# Fitting a nanobody to an acidic, partly hydrophobic surface

The target, a DUF1048 domain-containing protein from Lactobacillales, poses a mixed chemical problem. At this largely helical site, acidic side chains that prefer water lie beside hydrophobic ones that prefer burial, and a binder has to accommodate both. Every structure and change in binding described here is computed, not observed in an experiment.

Target sequence: MKLYKLFGVTENWREEKKEYKAYLKRVDAMPDDYKFVFKEIQDYMWTFSDFTGQKILEALSDLLDMFEEGAANNVDVFTLTGDDVGEFADGIVREVASTWIEDRKSKMNKKIKKFREKQK

Starting nanobody: QWQLVESGGGLVQAGGSLRLSCTASGFTVSEATMAWYRQTAGNEREWVAFIYRAGLKVYAKSVKGRFTISRDNAKNTVYLQMNSLKPEDTAVYYCATFYRDSSDGEQYFYWGQGTPVTVSS

Structure prediction before any mutation:
Amino acid sequence: MKLYKLFGVTENWREEKKEYKAYLKRVDAMPDDYKFVFKEIQDYMWTFSDFTGQKILEALSDLLDMFEEGAANNVDVFTLTGDDVGEFADGIVREVASTWIEDRKSKMNKKIKKFREKQK
Amino acid sequence: QWQLVESGGGLVQAGGSLRLSCTASGFTVSEATMAWYRQTAGNEREWVAFIYRAGLKVYAKSVKGRFTISRDNAKNTVYLQMNSLKPEDTAVYYCATFYRDSSDGEQYFYWGQGTPVTVSS
């Protein structure tokens, strides 16, 4: 399971497994159009998960909340995403990637600053 | 009682800027996904930007780099900063919320009344 692996294996792996199963139940409980669109977005987003997995999980959790709330109020899923679901999904992925890149840059700059201070 | 009160719309020249505000009551904006949608004459509403509960901001391709969604939790307000405005941005802008009440688990979706924005060439 790719999602289980990306939840991060810790000393609380049993609790993480419970959360994943609850997540799957929530996805499966949505109306068919919402469920189909969510699964397509999820699959797309996981193709970019090697270094962004935790942030992907956070984005999917927020997206699931949004979809459940729209579904409960009989909002057309394509009103939420627009007709181009691929552009919607890509927008999420690019923001996740941008956040990860900025974090990596910040960490590098911190190390460089410390190195330069040692040279003085 | 849930309310979304939008403001900040108006007439602006192309290249100009506007800041839309959406003040919520009855729930806390940081506990919801907040969104801006817009509707041009004769068309369906289209998403413009979302800010998710965890803070991730997502933008439609047509506005990315020009618009910024943000929230001020102390004022319970979400903003849409619109820069480098184009005539194509002329629309009625709607604030929307996707919220789950923690006390009973009820799930809500609600639109504001809309605030019109006109960008003249």
């Amino acid at each position: 399971m790719k999602l289980y692996k990306l939840f991060g294996v810790t000393e609380n792996w049993r609790e993480e497994k419970k959360e994943y199963k609850a997540y799957l139940k929530r996805v499966d409980a949505m109306p068919d159009d919402y469920k189909f669109v969510f699964k397509e977005i999820q699959d797309y987003m996981w193709t970019f998960s090697d270094f962004t997995g935790q942030k992907i999980l956070e984005a999917l959790s927020d997206l699931l909340d949004m979809f459940e709330e729209g579904a409960a109020n009989n909002v057309d899923v394509f009103t939420l995403t627009g007709d181009d679901v691929g552009e919607f999904a890509d927008g999420i992925v690019r923001e996740v990637a941008s956040t990860w890149i900025e974090d990596r840059k910040s960490k590098m700059n911190k190390k460089i600053k410390k190195f330069r201070e040692k040279q003085k | 009682q849930w309310q979304l009160v939008e403001s900040g719309g108006g007439l602006v020249q192309a290249g100009g800027s506007l800041r839309l505000s959406c003040t919520a009551s009855g729930f806390t904006v940081s506990e919801a996904t907040m969104a801006w949608y817009r509707q041009t004459a004769g068309n369906e509403r289209e998403w413009v930007a979302f800010i998710y509960r965890a803070g991730l901001k997502v933008y439609a391709k047509s506005v990315k780099g020009r618009f910024t969604i943000s929230r001020d939790n102390a004022k319970n307000t979400v903003y849409l900063q619109m820069n480098s405005l184009k005539p194509e941005d002329t629309a009625v802008y709607y604030c929307a919320t996707f919220y789950r009440d923690s006390s009973d688990g009820e799930q809500y979706f609600y639109w504001g009344q809309g605030t019109p924005v006109t960008v003249s060439s």

Residues are numbered sequentially along each chain, without an antibody scheme. The binder's CDR2 loop meets target D62, D65 and the helix from F88 to V96. Its CDR3 loop covers the target stretch from M66 to V75, while its framework rests against target T79 to T81. Each candidate makes one swap in the running best, initially the starting nanobody, and is compared with it.

## CDR2 beside target D62 and D65

Is the Y52E variant a weaker or stronger partner for the target?

Prediction: Far weaker. Binder Y52 rests against target D62, whereas the glutamate variant cannot be placed reliably. The swap removes a ring and probably sets one negative charge against another.

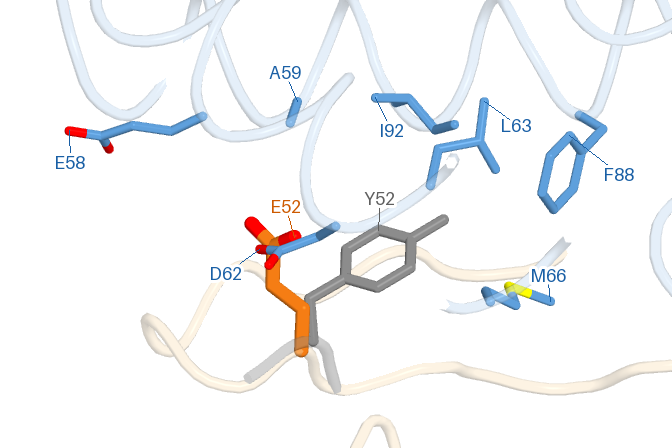
Y52E laid onto the earlier pose, with the old side chain gray, the new one orange and target residues, including D62, M66 and F88, blue. Each close-up shows one of several predicted models, with close polar atoms joined by dashes; some don't hold up in repeat predictions, and the text doesn't count them.

How would you characterise the effect of R53T on binding?

Prediction: Very unfavourable. Binder R53 forms a salt bridge with target D65, and with threonine no dependable bound arrangement emerges. A short, neutral side chain presumably lacks the reach and charge to engage this acidic helix.

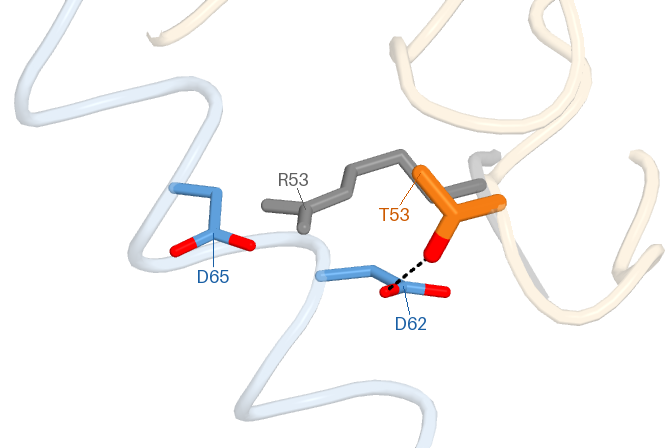
R53T beside target D62 and D65.

If Y52K goes into the binder, is the complex more or less stable?

Prediction: Much less stable. Lysine could in principle pair with target D62, which the tyrosine touches, yet the variant has no convincing fit. The ring seems to matter more than an opposite charge.

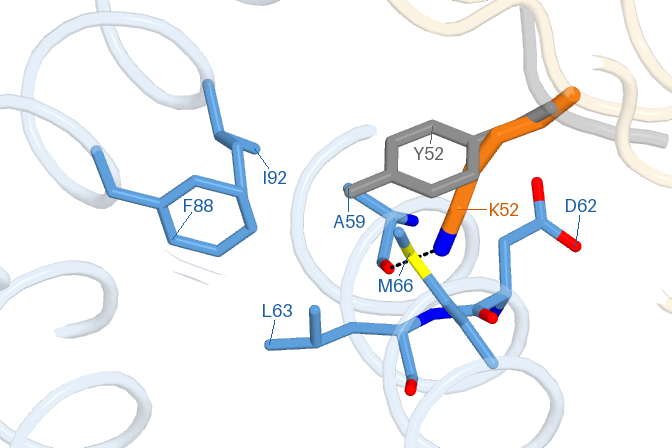
Y52K among target D62, L63, M66 and F88.

Does R53S make the binder a weaker or stronger partner?

Prediction: Far weaker. Serine cannot reproduce the salt bridge to target D65, and the binder's placement becomes uncertain. As with threonine, a hydroxyl appears to be a poor substitute for arginine's charged tip.

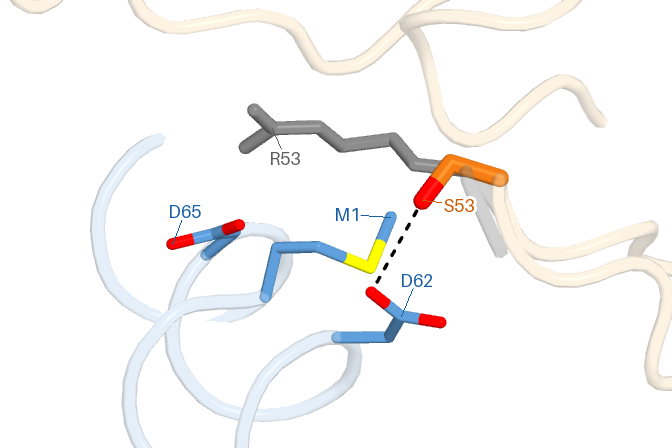
R53S with target M1, D62 and D65.

## CDR3 and CDR2 around target M66

What effect does F98S have on binding?

Prediction: Binding suffers greatly. Binder F98 lies against target M66, E69 and L80, while the serine variant gives no trustworthy structure. A small polar residue probably leaves the methionine and leucine poorly covered.

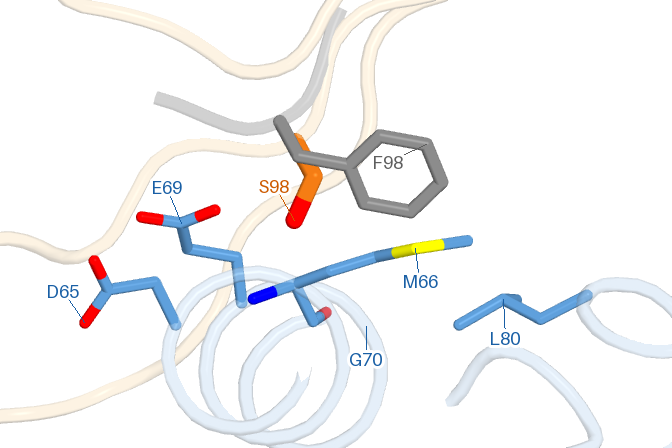
F98S laid onto the earlier pose, near target M66, E69 and L80.

With Y52F in the binder, is the complex more or less stable?

Prediction: More stable. Phenylalanine keeps the ring against target D62, and the backbone of binder A54 gains a hydrogen bond to that aspartate. Dropping the hydroxyl may let the ring settle more comfortably into partly hydrophobic surroundings. Y52F joins the running best.

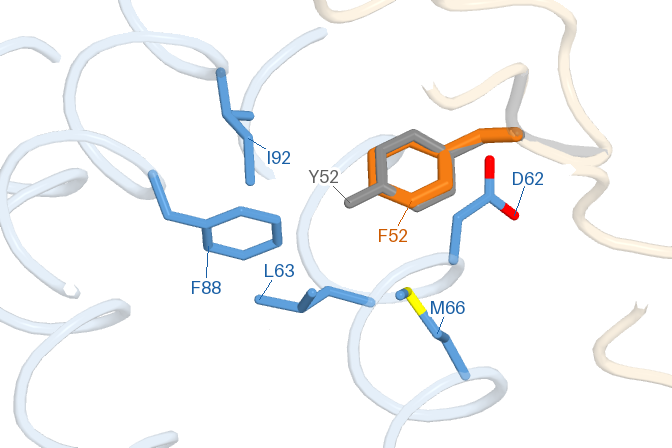
Y52F among target D62, M66, F88 and I92.

Is the A54S variant a weaker or stronger partner?

Prediction: Stronger, it appears. Alanine can hydrogen-bond to target D62 only through its backbone, whereas serine does so with its side chain. Binder T33 and F52 also gain contact with target M66, and binder R53 gains a salt bridge to target E69. The hydroxyl may anchor the loop in a position that suits its neighbours. A54S is carried forward with Y52F.

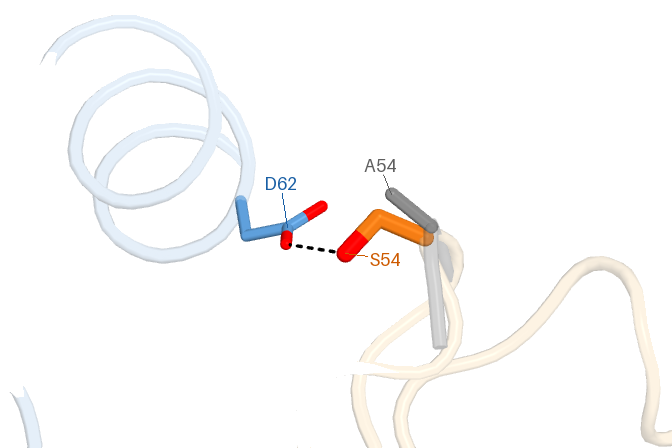
A54S beside target D62.

## The loops along target D62 to N73

How does Y108S affect binding?

Prediction: Very unfavourably. Binder Y108 only grazes target E69 and N73, and serine makes a hydrogen bond to N73. However, binder R53 loses its salt bridge to target E69, and binder F98 loses contact with target G70. The tyrosine may support the loop's shape, a role the new bond cannot fill.

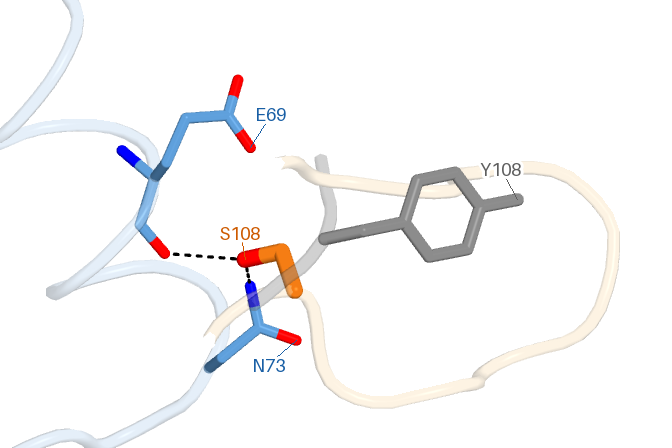
Y108S beside target E69 and N73.

If F52K goes in, is the complex more or less stable?

Prediction: Much less stable. Binder F52 now covers both target D62 and M66, and lysine leaves the docking unresolved. A flexible, charged chain is probably a poor replacement for a flat face against methionine.

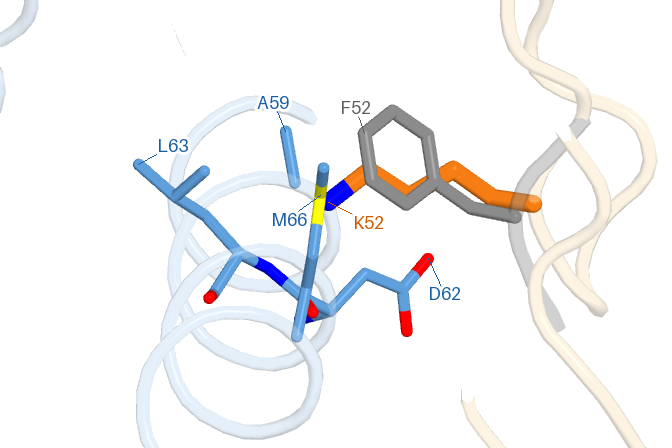
F52K with target A59, D62, L63 and M66.

Is the F52S candidate a weaker or stronger partner?

Prediction: Far weaker. Without the ring against target D62 and M66, no reliable complex emerges. Serine is neutral, which suggests that lost packing is damaging here even when no charge is introduced.

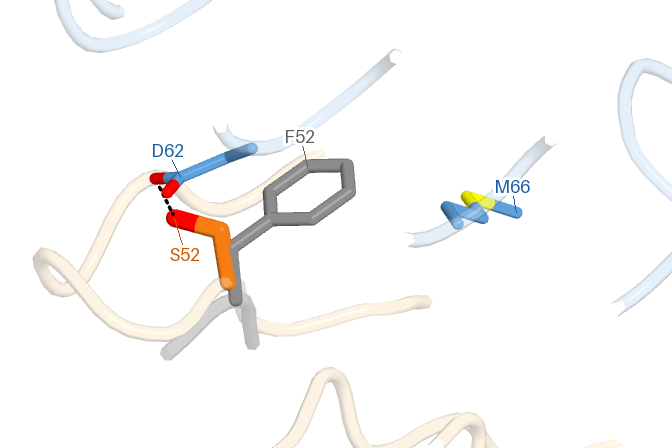
F52S beside target D62 and M66.

How would you describe the effect of Y99G on binding?

Prediction: Strongly unfavourable. Both tyrosine and glycine merely brush target E69, so the losses lie elsewhere. Binder T33 leaves target M66, binder Y37 loses a hydrogen bond to the backbone of target T79, and the backbone of binder Q107 loses its bond to target N73. Glycine may loosen CDR3 enough to disturb the wider interface.

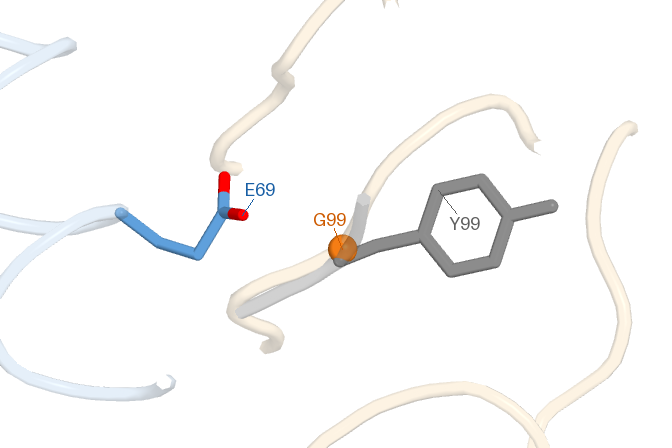
Y99G beside target E69.

Does Y108R leave the complex more or less stable?

Prediction: Much less stable. In place of tyrosine's glancing contacts with target E69 and N73, arginine hydrogen-bonds to E69 through its backbone but forms no salt bridge. Binder L56 also loses contact with target V96. These changes hardly explain so large a drop, though a structural role for the tyrosine would fit both swaps here.

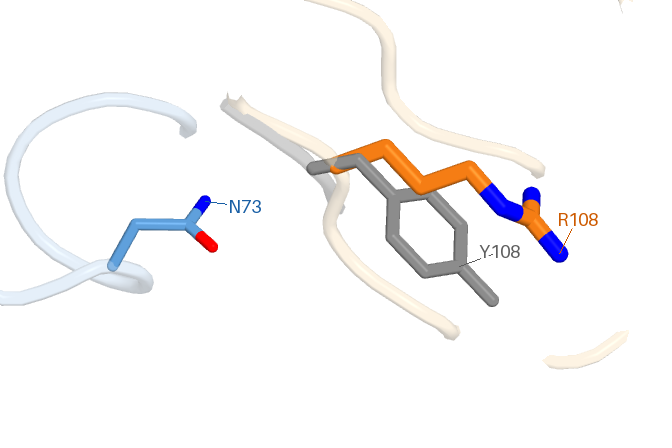
Y108R beside target N73.

## CDR3 away from the contact surface

Is the D104T variant a weaker or stronger partner?

Prediction: Stronger. Neither residue touches the target steadily, and binder R53 loses its salt bridge to target D65 while keeping the one to E69. The contacts do not explain the gain, although removing a negative charge might ease long-range repulsion from this acidic site. D104T joins Y52F+A54S in the running best.

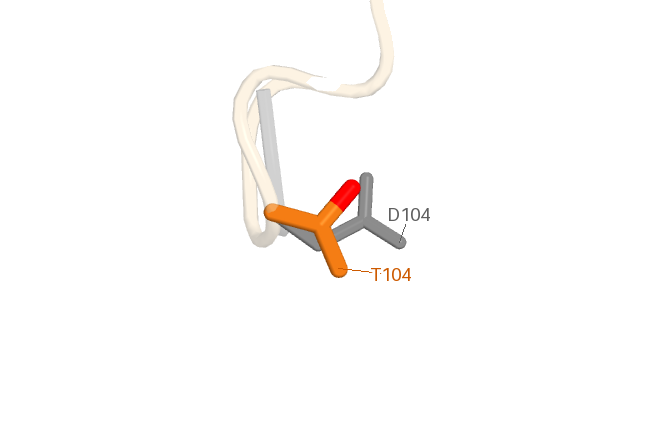
D104T, with no target residue near enough to be drawn.

## Side chains facing the target's acidic helix

What does F52H do to binding?

Prediction: Binding suffers severely. Histidine retains an aromatic ring where binder F52 meets target D62 and M66, yet the variant cannot be positioned with confidence. Its smaller, more polar ring probably suits the methionine less well.

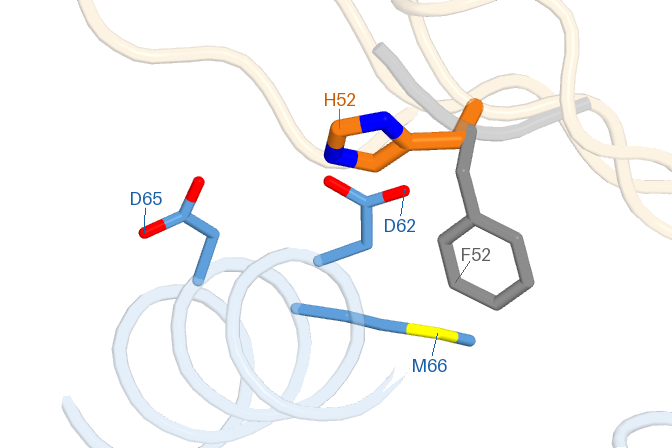
F52H with target D62, D65 and M66.

If F98R goes into the binder, is the complex more or less stable?

Prediction: Far less stable. Binder F98 nestles against target M66, E69, G70 and L80, and arginine yields no credible fit. Any attraction to E69 is presumably outweighed by lost packing and the cost of burying a charge.

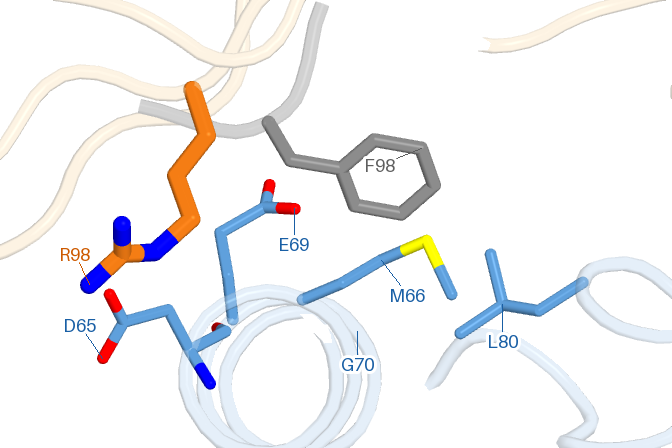
F98R among target M66, E69, G70 and L80.

Is the Q107K candidate a weaker or stronger partner?

Prediction: Apparently neither. Like glutamine, lysine lies along target E68, E69 and A72 and hydrogen-bonds through its backbone to target N73. Binder R100 gains a hydrogen bond to the backbone of target D65, plus packing and a salt bridge with target E69, without clear benefit. Either long side chain seems adequate, and the running best keeps Q107.

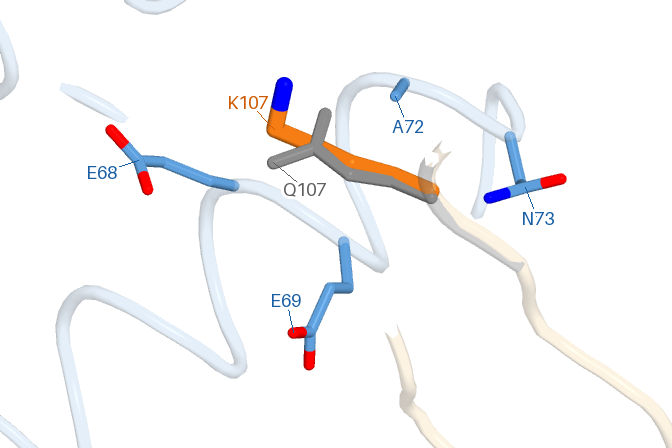
Q107K with target E68, E69, A72 and N73.

How does F52K affect binding now that D104T is present?

Prediction: Very unfavourably. Replacing the ring that covers target D62 and M66 again leaves no dependable bound structure. The gain from CDR3 does not appear to offset lost packing in CDR2.

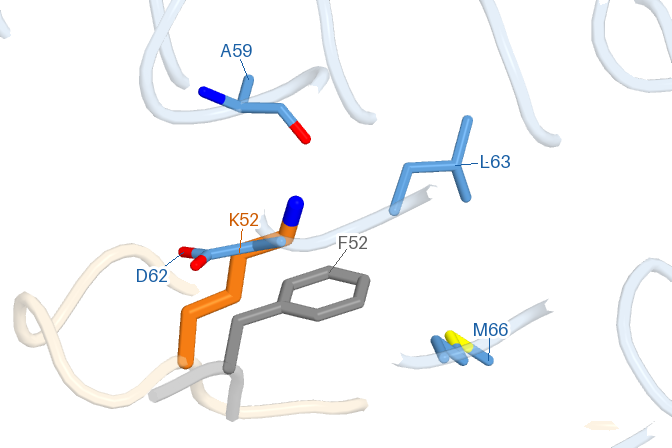
F52K near target A59, D62, L63 and M66.

## The whole interface

The best design overall is Y52F+A54S+D104T. It is predicted to bind far better than the start, with moderate confidence in its modelled interface.

Final sequence: QWQLVESGGGLVQAGGSLRLSCTASGFTVSEATMAWYRQTAGNEREWVAFIFRSGLKVYAKSVKGRFTISRDNAKNTVYLQMNSLKPEDTAVYYCATFYRDSSTGEQYFYWGQGTPVTVSS

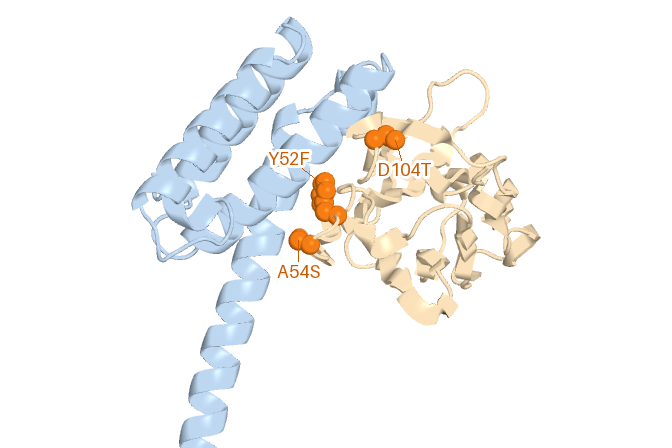
The final complex, with the target pale blue, the binder pale orange and the side chains changed by Y52F+A54S+D104T as orange spheres.

The predictions favour hydrophobic rings around target M66, with phenylalanine at binder positions 52 and 98. Beside them, they favour partners for the acids: arginine at binder 53 to reach target E69 or D65, and serine at binder 54 to hydrogen-bond with target D62. Within CDR3, threonine is preferred to aspartate at 104, and 107 accepts glutamine or lysine. Binder Y37, W47, F50, L56, V58, F109 and W111 supply further packing, though no candidate tests them.

The predictions argue against small or charged replacements for either phenylalanine, histidine at binder 52, and short neutral residues at binder 53. They also favour keeping binder Y99 and Y108, which scarcely meet the target but may hold CDR3 in shape. Acidic as this site is, avoid trading a ring for a positive charge.